# Interface edits to a minibinder against a DUF218 domain

A leucine flanked by charged residues sits on a helix at the centre of the site studied here, on a DUF218 domain-containing protein from the Patescibacteria group. A 63-residue minibinder lays its β-strands across this helix and reaches the neighbouring loops. Every structure and binding outcome described here is a computational prediction, not a measurement.

Target sequence: MEVRSAVVMFCGPHDEGDRAPTRRIDHAIRLALTRNLPLIVAGDAFNGEEVRLFQVRAQEAGVRVVLTAFDARRCTLSDAQATATRLRELGHDLDRVHLVTDWWHMTRSWVMMRGEVRTPVLIVPAPVFKGPLPCLRTLWNELRGAWHYLSGTYGQHTVVDPLRHAP

Starting binder: MVKVIRYGDDIYLRIDGNLYFLSERGTITVQLPDGTTVKIRAKDNKRYREIKKLFEEAKRRLQ

Structure prediction before any mutation:
Amino acid sequence: MEVRSAVVMFCGPHDEGDRAPTRRIDHAIRLALTRNLPLIVAGDAFNGEEVRLFQVRAQEAGVRVVLTAFDARRCTLSDAQATATRLRELGHDLDRVHLVTDWWHMTRSWVMMRGEVRTPVLIVPAPVFKGPLPCLRTLWNELRGAWHYLSGTYGQHTVVDPLRHAP
Amino acid sequence: MVKVIRYGDDIYLRIDGNLYFLSERGTITVQLPDGTTVKIRAKDNKRYREIKKLFEEAKRRLQ
Repeated sequence: MEVRSAVVMFCGPHDEGDRAPTRRIDHAIRLALTRNLPLIVAGDAFNGEEVRLFQVRAQEAGVRVVLTAFDARRCTLSDAQATATRLRELGHDLDRVHLVTDWWHMTRSWVMMRGEVRTPVLIVPAPVFKGPLPCLRTLWNELRGAWHYLSGTYGQHTVVDPLRHAP
Repeated sequence: MVKVIRYGDDIYLRIDGNLYFLSERGTITVQLPDGTTVKIRAKDNKRYREIKKLFEEAKRRLQ
């Protein structure tokens, strides 16, 4: 009863259109339902509309606690930062976080999550596998992003107080 | 005004700040602006049918 776990899903990247994010949210929903865990949907697309759409999808499926993590700065780092905030809202002593993203995006996502979540929580990869392989450019960008974060250069341009979307 | 949103294989409706989702089971879930949700089941006949018609119209327009 005291093993405190949560599922985190990153909506991005969107290189292959809307269909890729759907498989990610559906995988996260299955994991959250199977283990009766809270779910955090993190994303930066469409001025926050994506996370709300996936939130209602998860709620309809029966996930009891669904939080959204949106930051208008539109990068994976800000998604990890917003997620860290939501994890604190769930509780202080989480033992485990299951990180859902595509297998080829896992390294960058995991590295940023490890760095932004300042507790000793275990971040367990829960990758989504797909038929199409990412192109070499995509794989290179993943390695570059992870390297830039570890070296401290990635975050230098992402800390801006987001304007609240007025409408 | 009804805003039709297609995302992936799903269709959502935004009506007066509320977000509607029709499941494969036929349940309509409504997310209010504060994030809370309410389900509309077929036994709520009038409202269910009204929203269901909007989904059917939206599906035709997106073909």

Initially, binder Ile5, Tyr7, Tyr12 and Leu19 surround that leucine, target Leu53. Polar contacts with target Glu49, Arg52, Arg57 and Glu60 border this cluster. Each variant applies its edits to the incumbent, the best binder so far, and is compared with it.

## The second strand and the helix charges

The Asp10→Trp + Tyr12→Ile + Gly35→His variant is predicted to bind far less tightly than the starting design. It has no reliable pose, so only the old contacts can be read. Binder Asp10 forms a salt bridge with target Arg57, Tyr12 covers target Leu53 and Val56, and the Gly35 backbone hydrogen-bonds to target Gln59. Losing the charge pair or the aromatic cover could be costly. The starting design stays.

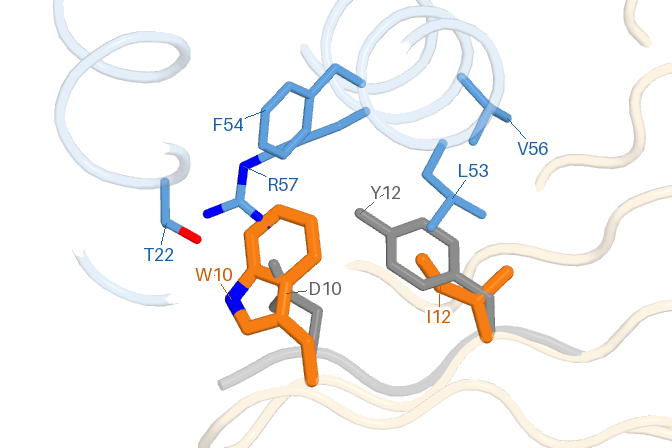
Asp10→Trp and Tyr12→Ile overlaid on the earlier pose near target Leu53, Val56 and Arg57, with old side chains gray, new ones orange and target residues blue. Each close-up shows one of several predicted models, with close polar atoms joined by dashes; only those that persist from model to model count as bonds in the text.

Arg14→Met registers as a predicted affinity gain. Binder Arg14 pairs with target Glu49 but lies close to the like charge of target Arg52, which the neutral methionine only grazes. Binder Lys3 takes over the salt bridge, and the backbones of binder Gly17 and Gln31 gain hydrogen bonds to target Arg52, although binder Gly35 loses its bond. Removing the repulsion plausibly lets the target arginine settle against the binder. This variant becomes the incumbent.

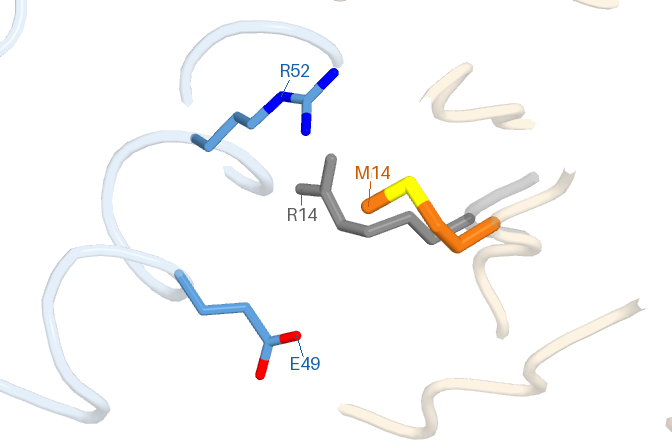
Arg14→Met beside target Glu49 and Arg52.

## The first strand and the target loops

With Ile5→Tyr + Tyr7→Leu + Phe21→Ser present, the binder's hold is expected to tighten. Where Ile5 touches only target Leu53, Tyr5 adds target Phe46 and Glu49, hydrogen-bonding to the latter. Leu7 gives up the tyrosine's bond to target Glu50, keeps target Leu53 and Phe54, and reaches target Ala20, Thr22 and Arg57. Ser21 trades helix packing for a hydrogen bond to target Glu60.

The pose shifts, and binder Arg6 now forms a backbone-to-backbone hydrogen bond with target Ala20. The smaller leucine may let the strand approach the loop, though no edit can be credited alone. All three carry forward.

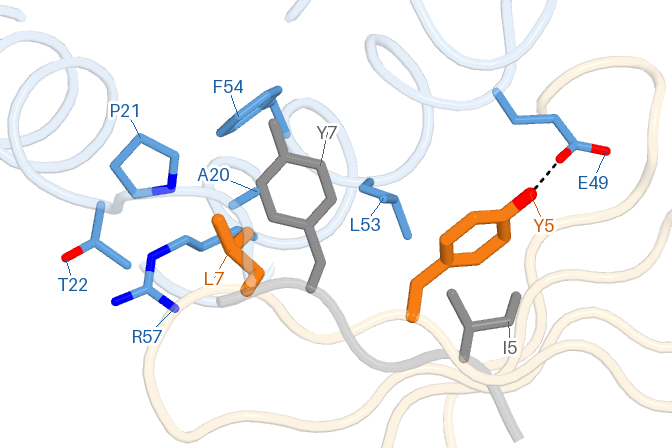
Tyr7→Leu and Ile5→Tyr among target Ala20, Thr22, Glu49, Leu53, Phe54 and Arg57.

For Tyr5→Ile + Leu7→Tyr + Gln31→Leu, the prediction is much worse binding. Ile5 retains only target Leu53, and Tyr7 regains its bond to target Glu50, while binder Arg6 loses its contacts with the target loop. Leu31 replaces hydrogen bonds to target Arg52 and Gln55 with packing. The backbone pairing with the loop may be worth more than the tyrosine's hydrogen bond. The incumbent is kept.

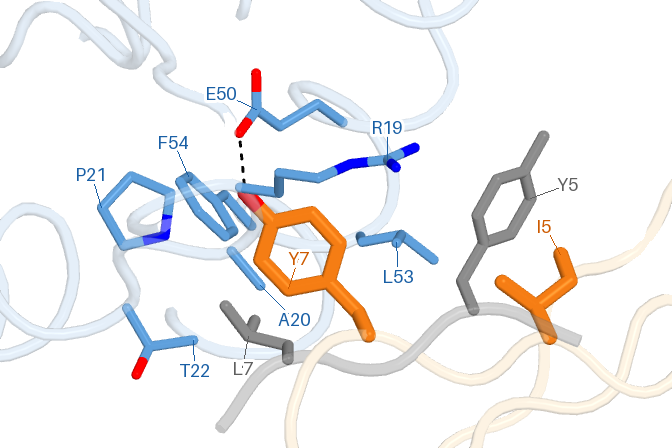
Leu7→Tyr and Tyr5→Ile near target Arg19, Ala20, Glu50, Leu53 and Phe54.

The Tyr5→Gln + Asp9→Gln + Met14→Arg variant is computed to bind far more weakly than the incumbent and is dropped. Its placement is uncertain. The edits remove a ring that rests on target Phe46, Glu49 and Leu53, neutralise the salt-bridge partner of target Arg19, and restore a positive charge near target Arg52. Any of these could contribute.

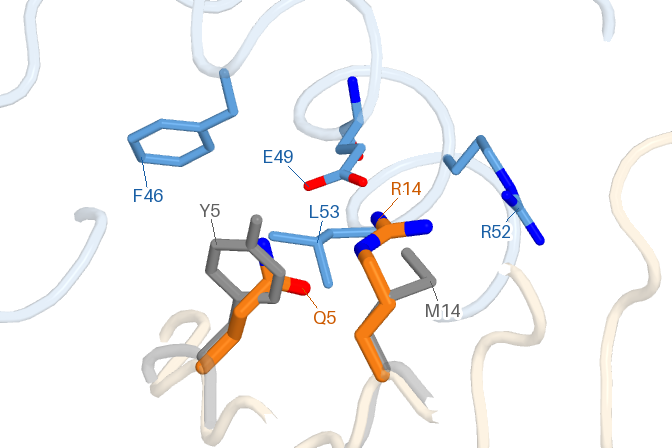
Tyr5→Gln and Met14→Arg overlaid on the earlier pose, with target Phe46, Glu49, Arg52 and Leu53.

Lys3→His + Arg6→His + Gly17→Tyr registers as a large predicted affinity loss, without a dependable pose. Histidine, being shorter and mostly neutral, is probably a poor substitute for binder Lys3 opposite target Glu49. Binder Arg6 lies along target Arg19, and binder Gly17 offers its backbone to target Arg52 from a loop that may need glycine's flexibility. None of the edits is retained.

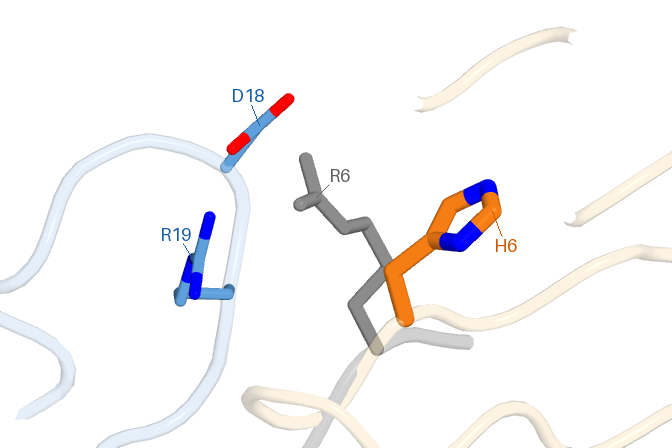
Arg6→His overlaid on the earlier pose beside target Asp18 and Arg19.

## The sheet across the helix face

With Leu19→Tyr + Leu32→Ser + Pro33→Leu present, the modelled hold loosens sharply, and no clear pose emerges. In the incumbent, binder Leu19 sits against target Arg52, Leu53 and Val56, where a tyrosine may be too bulky. The Leu32 backbone bonds to target Arg52 and Pro33 brushes it, so replacing them might distort that stretch of the binder. The incumbent stands.

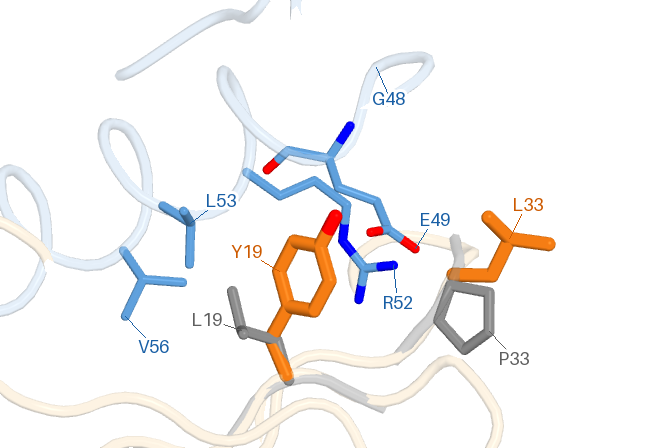
Leu19→Tyr and Pro33→Leu overlaid on the earlier pose near target Glu49, Arg52, Leu53 and Val56.

For Ser21→Phe + Thr27→Ser + Gln31→Leu, the prediction is better binding. Phe21 exchanges a hydrogen bond for packing against target Val56 and Glu60, and binder Lys39 gains a salt bridge to that glutamate. Leu31 loses the glutamine's side-chain hydrogen bonds but keeps the backbone bond to target Arg52 and lies against target Arg52, Gln55 and Val56. Binder position 27 makes no lasting contact in either form.

Greater nonpolar cover around target Val56 is a plausible cause. The result also suggests that Gln31→Leu does not by itself explain the earlier loss that included it. This variant becomes the incumbent.

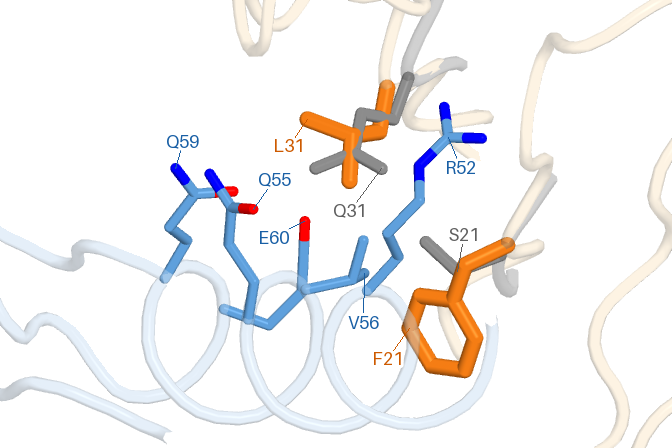
Gln31→Leu and Ser21→Phe against target Arg52, Gln55, Val56, Gln59 and Glu60.

## The patch around target Leu53 and Phe54

The Leu7→Tyr + Ser23→Asn + Leu31→Val variant is predicted to bind far less tightly than the incumbent and cannot be placed with confidence. Tyrosine may crowd the space that binder Leu7 fills between target Ala20 and Phe54, and valine may fall short of the helix surface that binder Leu31 covers. Binder Ser23 has only a glancing contact with target Glu60 to lose. The variant is discarded.

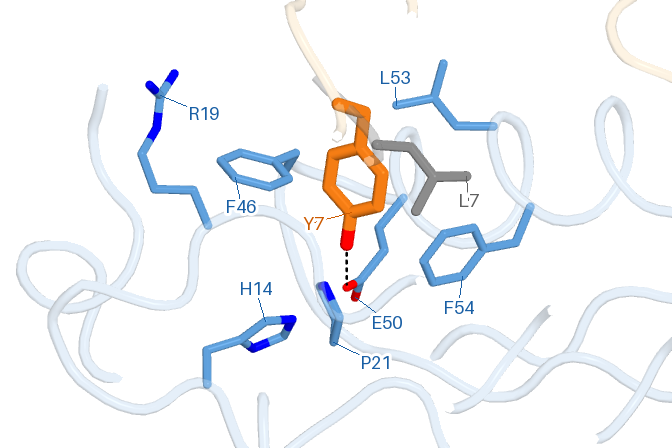
Leu7→Tyr near target Arg19, Pro21, Phe46, Glu50, Leu53 and Phe54.

Leu7→Ile + Ser23→Gly + Leu32→Met registers as a predicted affinity loss. Ile7 keeps target Leu53 and Phe54 but swaps target Ala20, Thr22 and Arg57 for Phe46. Binder Arg6 and Gly8 lose backbone bonds to target Ala20 and Arg19, respectively. Met32 loses the backbone bond to target Arg52, and Gly23 remains marginal.

New contacts, including a hydrogen bond from binder Tyr12 to target Arg57, apparently do not compensate. Since isoleucine and leucine differ only in branching, shape may matter at position 7 as well as hydrophobicity. The incumbent stays.

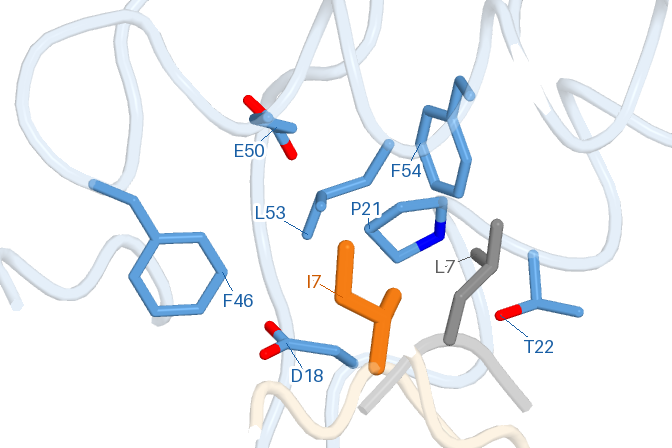
Leu7→Ile among target Pro21, Thr22, Phe46, Leu53 and Phe54.

With Met14→Leu + Asn18→Phe + Leu19→Lys present, the hold is expected to loosen greatly, and the pose is unresolved. Binder Met14 rests on target Glu49, Asn18 skims target Arg52, and Leu19 covers target Arg52 and Leu53. A lysine at 19 would put positive charge beside both an arginine and a nonpolar surface, which makes it a likely but unproven cause. The edits are dropped.

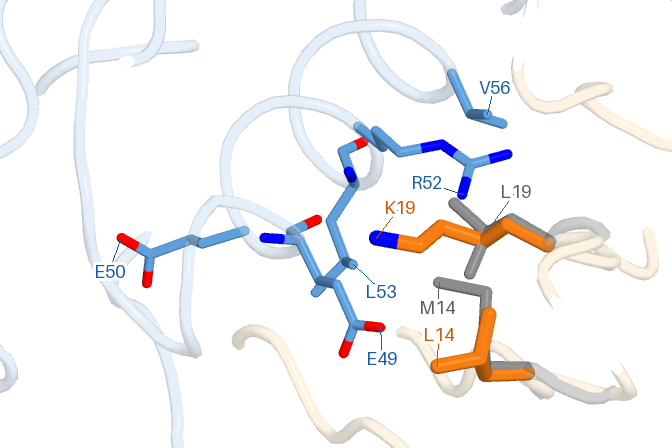
Leu19→Lys and Met14→Leu overlaid on the earlier pose near target Glu49, Arg52, Leu53 and Val56.

## The outer strands

For Arg6→Trp, the prediction is much worse binding. Trp6 still lies against target Arg19 and keeps the backbone bond with target Ala20, and a close approach of like charges disappears. The contacts therefore do not explain the loss. Unlike at binder position 14, removing an apparent repulsion brings no predicted benefit, and Arg6 is kept.

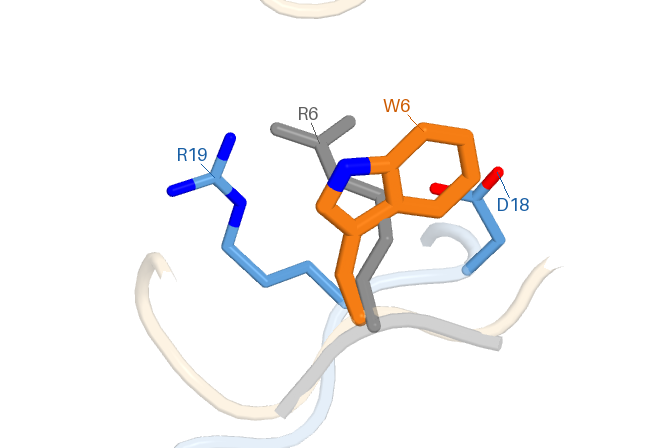
Arg6→Trp beside target Asp18 and Arg19.

The Tyr5→Trp + Gly35→Thr + Lys39→Tyr variant is computed to bind far more weakly than the incumbent, with no trustworthy pose. Tryptophan may overfill the space that binder Tyr5 occupies against target Phe46, Glu49 and Leu53, and Tyr39 cannot form the salt bridge to target Glu60. Binder Gly35 scarcely meets target Gln55, so any effect there may be conformational. The incumbent is unchanged.

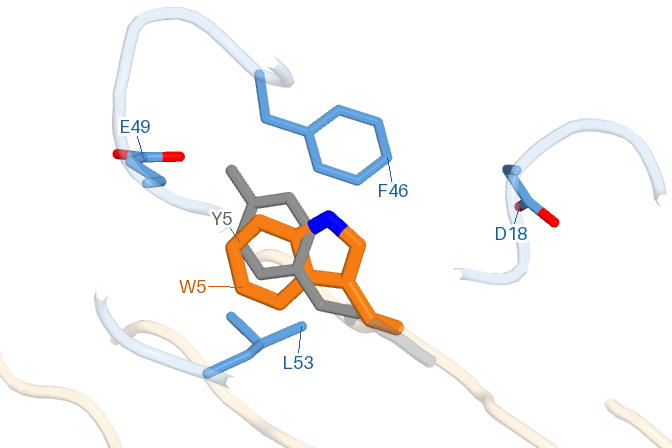
Tyr5→Trp overlaid on the earlier pose, with target Asp18, Phe46, Glu49 and Leu53.

Phe21→Ile + Thr37→His + Lys39→Arg registers as a large predicted affinity loss. Binder Phe21 spans target Val56 and Glu60, Thr37 grazes target Gln59, and Lys39 pairs with target Glu60. Arginine preserves the charge, so the missing ring may matter more, but the uncertain pose leaves this open. The variant is set aside.

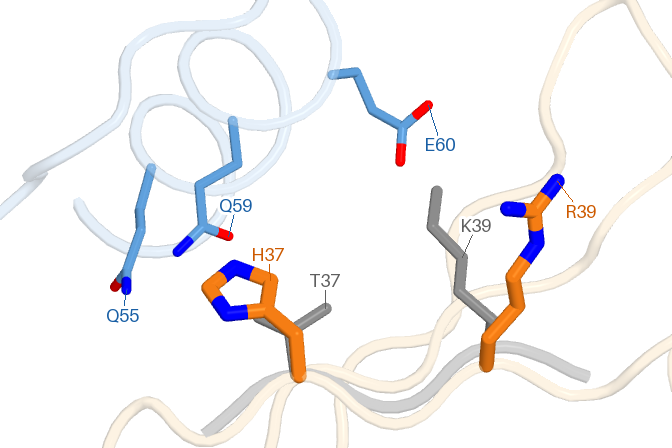
Thr37→His and Lys39→Arg overlaid on the earlier pose near target Gln55, Gln59 and Glu60.

With Leu31→Ala present, the modelled hold loosens sharply. Ala31 keeps the backbone bond to target Arg52 but loses the packing against target Arg52, Gln55 and Val56. Binder Leu19 picks up target Val56, yet binder Tyr5 leaves target Phe46 and binder Gly8 loses its bond to target Arg19. This single edit isolates the value of the leucine side chain, which may help seat the whole sheet. Leu31 stays.

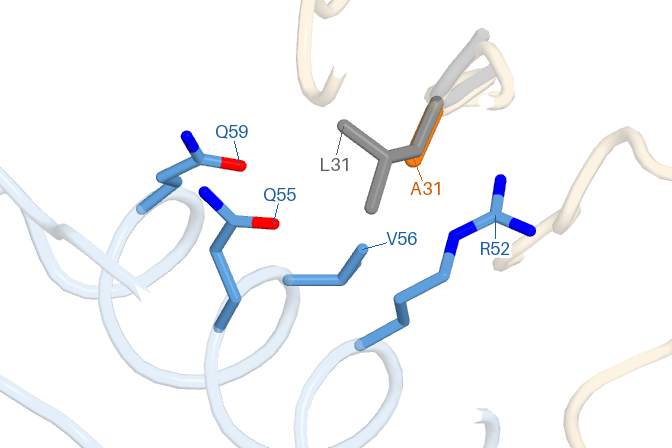
Leu31→Ala opposite target Arg52, Gln55, Val56 and Gln59.

For Leu7→Tyr + Leu32→Lys + Ala42→Lys, the prediction is much worse binding, with no well-defined pose. Tyrosine again replaces the leucine that links the target's loop and helix. Lys32 adds positive charge where the binder backbone meets target Arg52, while binder Ala42 has no stable contact to lose. Every variant that replaces Leu7 is predicted to be weaker, though each carries other edits too. The incumbent remains.

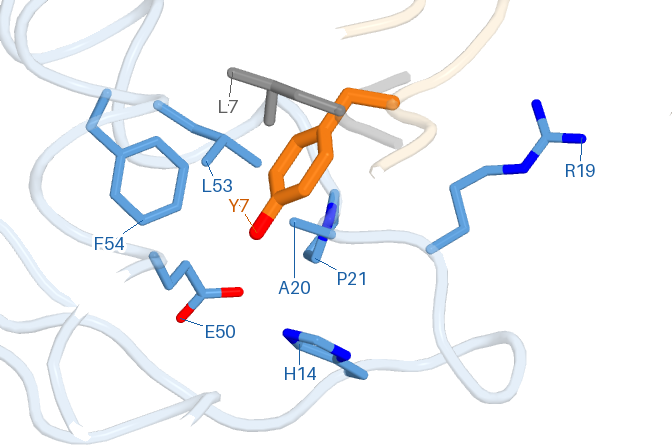
Leu7→Tyr overlaid on the earlier pose near target Arg19, Ala20, Glu50, Leu53 and Phe54.

## The whole interface

The best design carries Ile5→Tyr + Tyr7→Leu + Arg14→Met + Thr27→Ser + Gln31→Leu, with Phe21 restored. It is predicted to bind far better than the start, and its interface is modelled with confidence.

Final binder: MVKVYRLGDDIYLMIDGNLYFLSERGSITVLLPDGTTVKIRAKDNKRYREIKKLFEEAKRRLQ

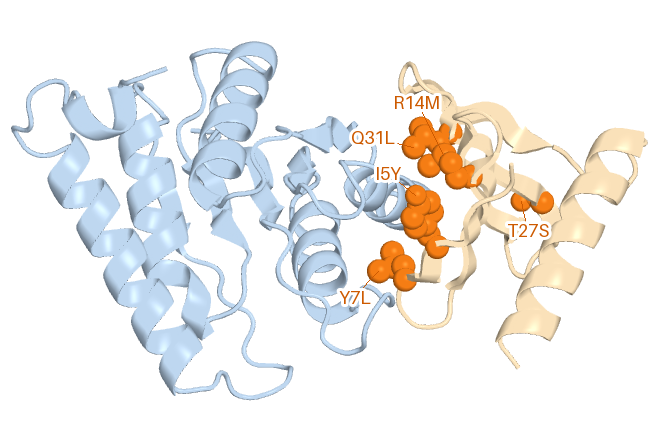
The final complex, with the target pale blue, the binder pale orange and side chains that differ from the start as orange spheres.

The predictions favor broad nonpolar cover over target Leu53 and Val56, supplied by binder Tyr5, Leu7, Tyr12, Leu19, Phe21 and Leu31. Single edits support leucine over alanine at binder position 31, neutral methionine over arginine at 14, and arginine over tryptophan at 6. The preferences for leucine at 7 and 19 and for single aromatic rings at 5, 12 and 21 are inferred from combined edits.

Around this core, the favored design bonds its backbone to target Ala20 through positions 6 and 8, and to target Arg52 through positions 17, 31 and 32. Complementary charges line the rim, where binder Asp9, Asp10 and Lys39 meet target Arg19, Arg57 and Glu60, respectively. The predictions argue against trimming Leu31 and against positive charge near target Arg52. More tentatively, they disfavor a bulky or β-branched residue at binder position 7 and the removal of the rim's salt bridges.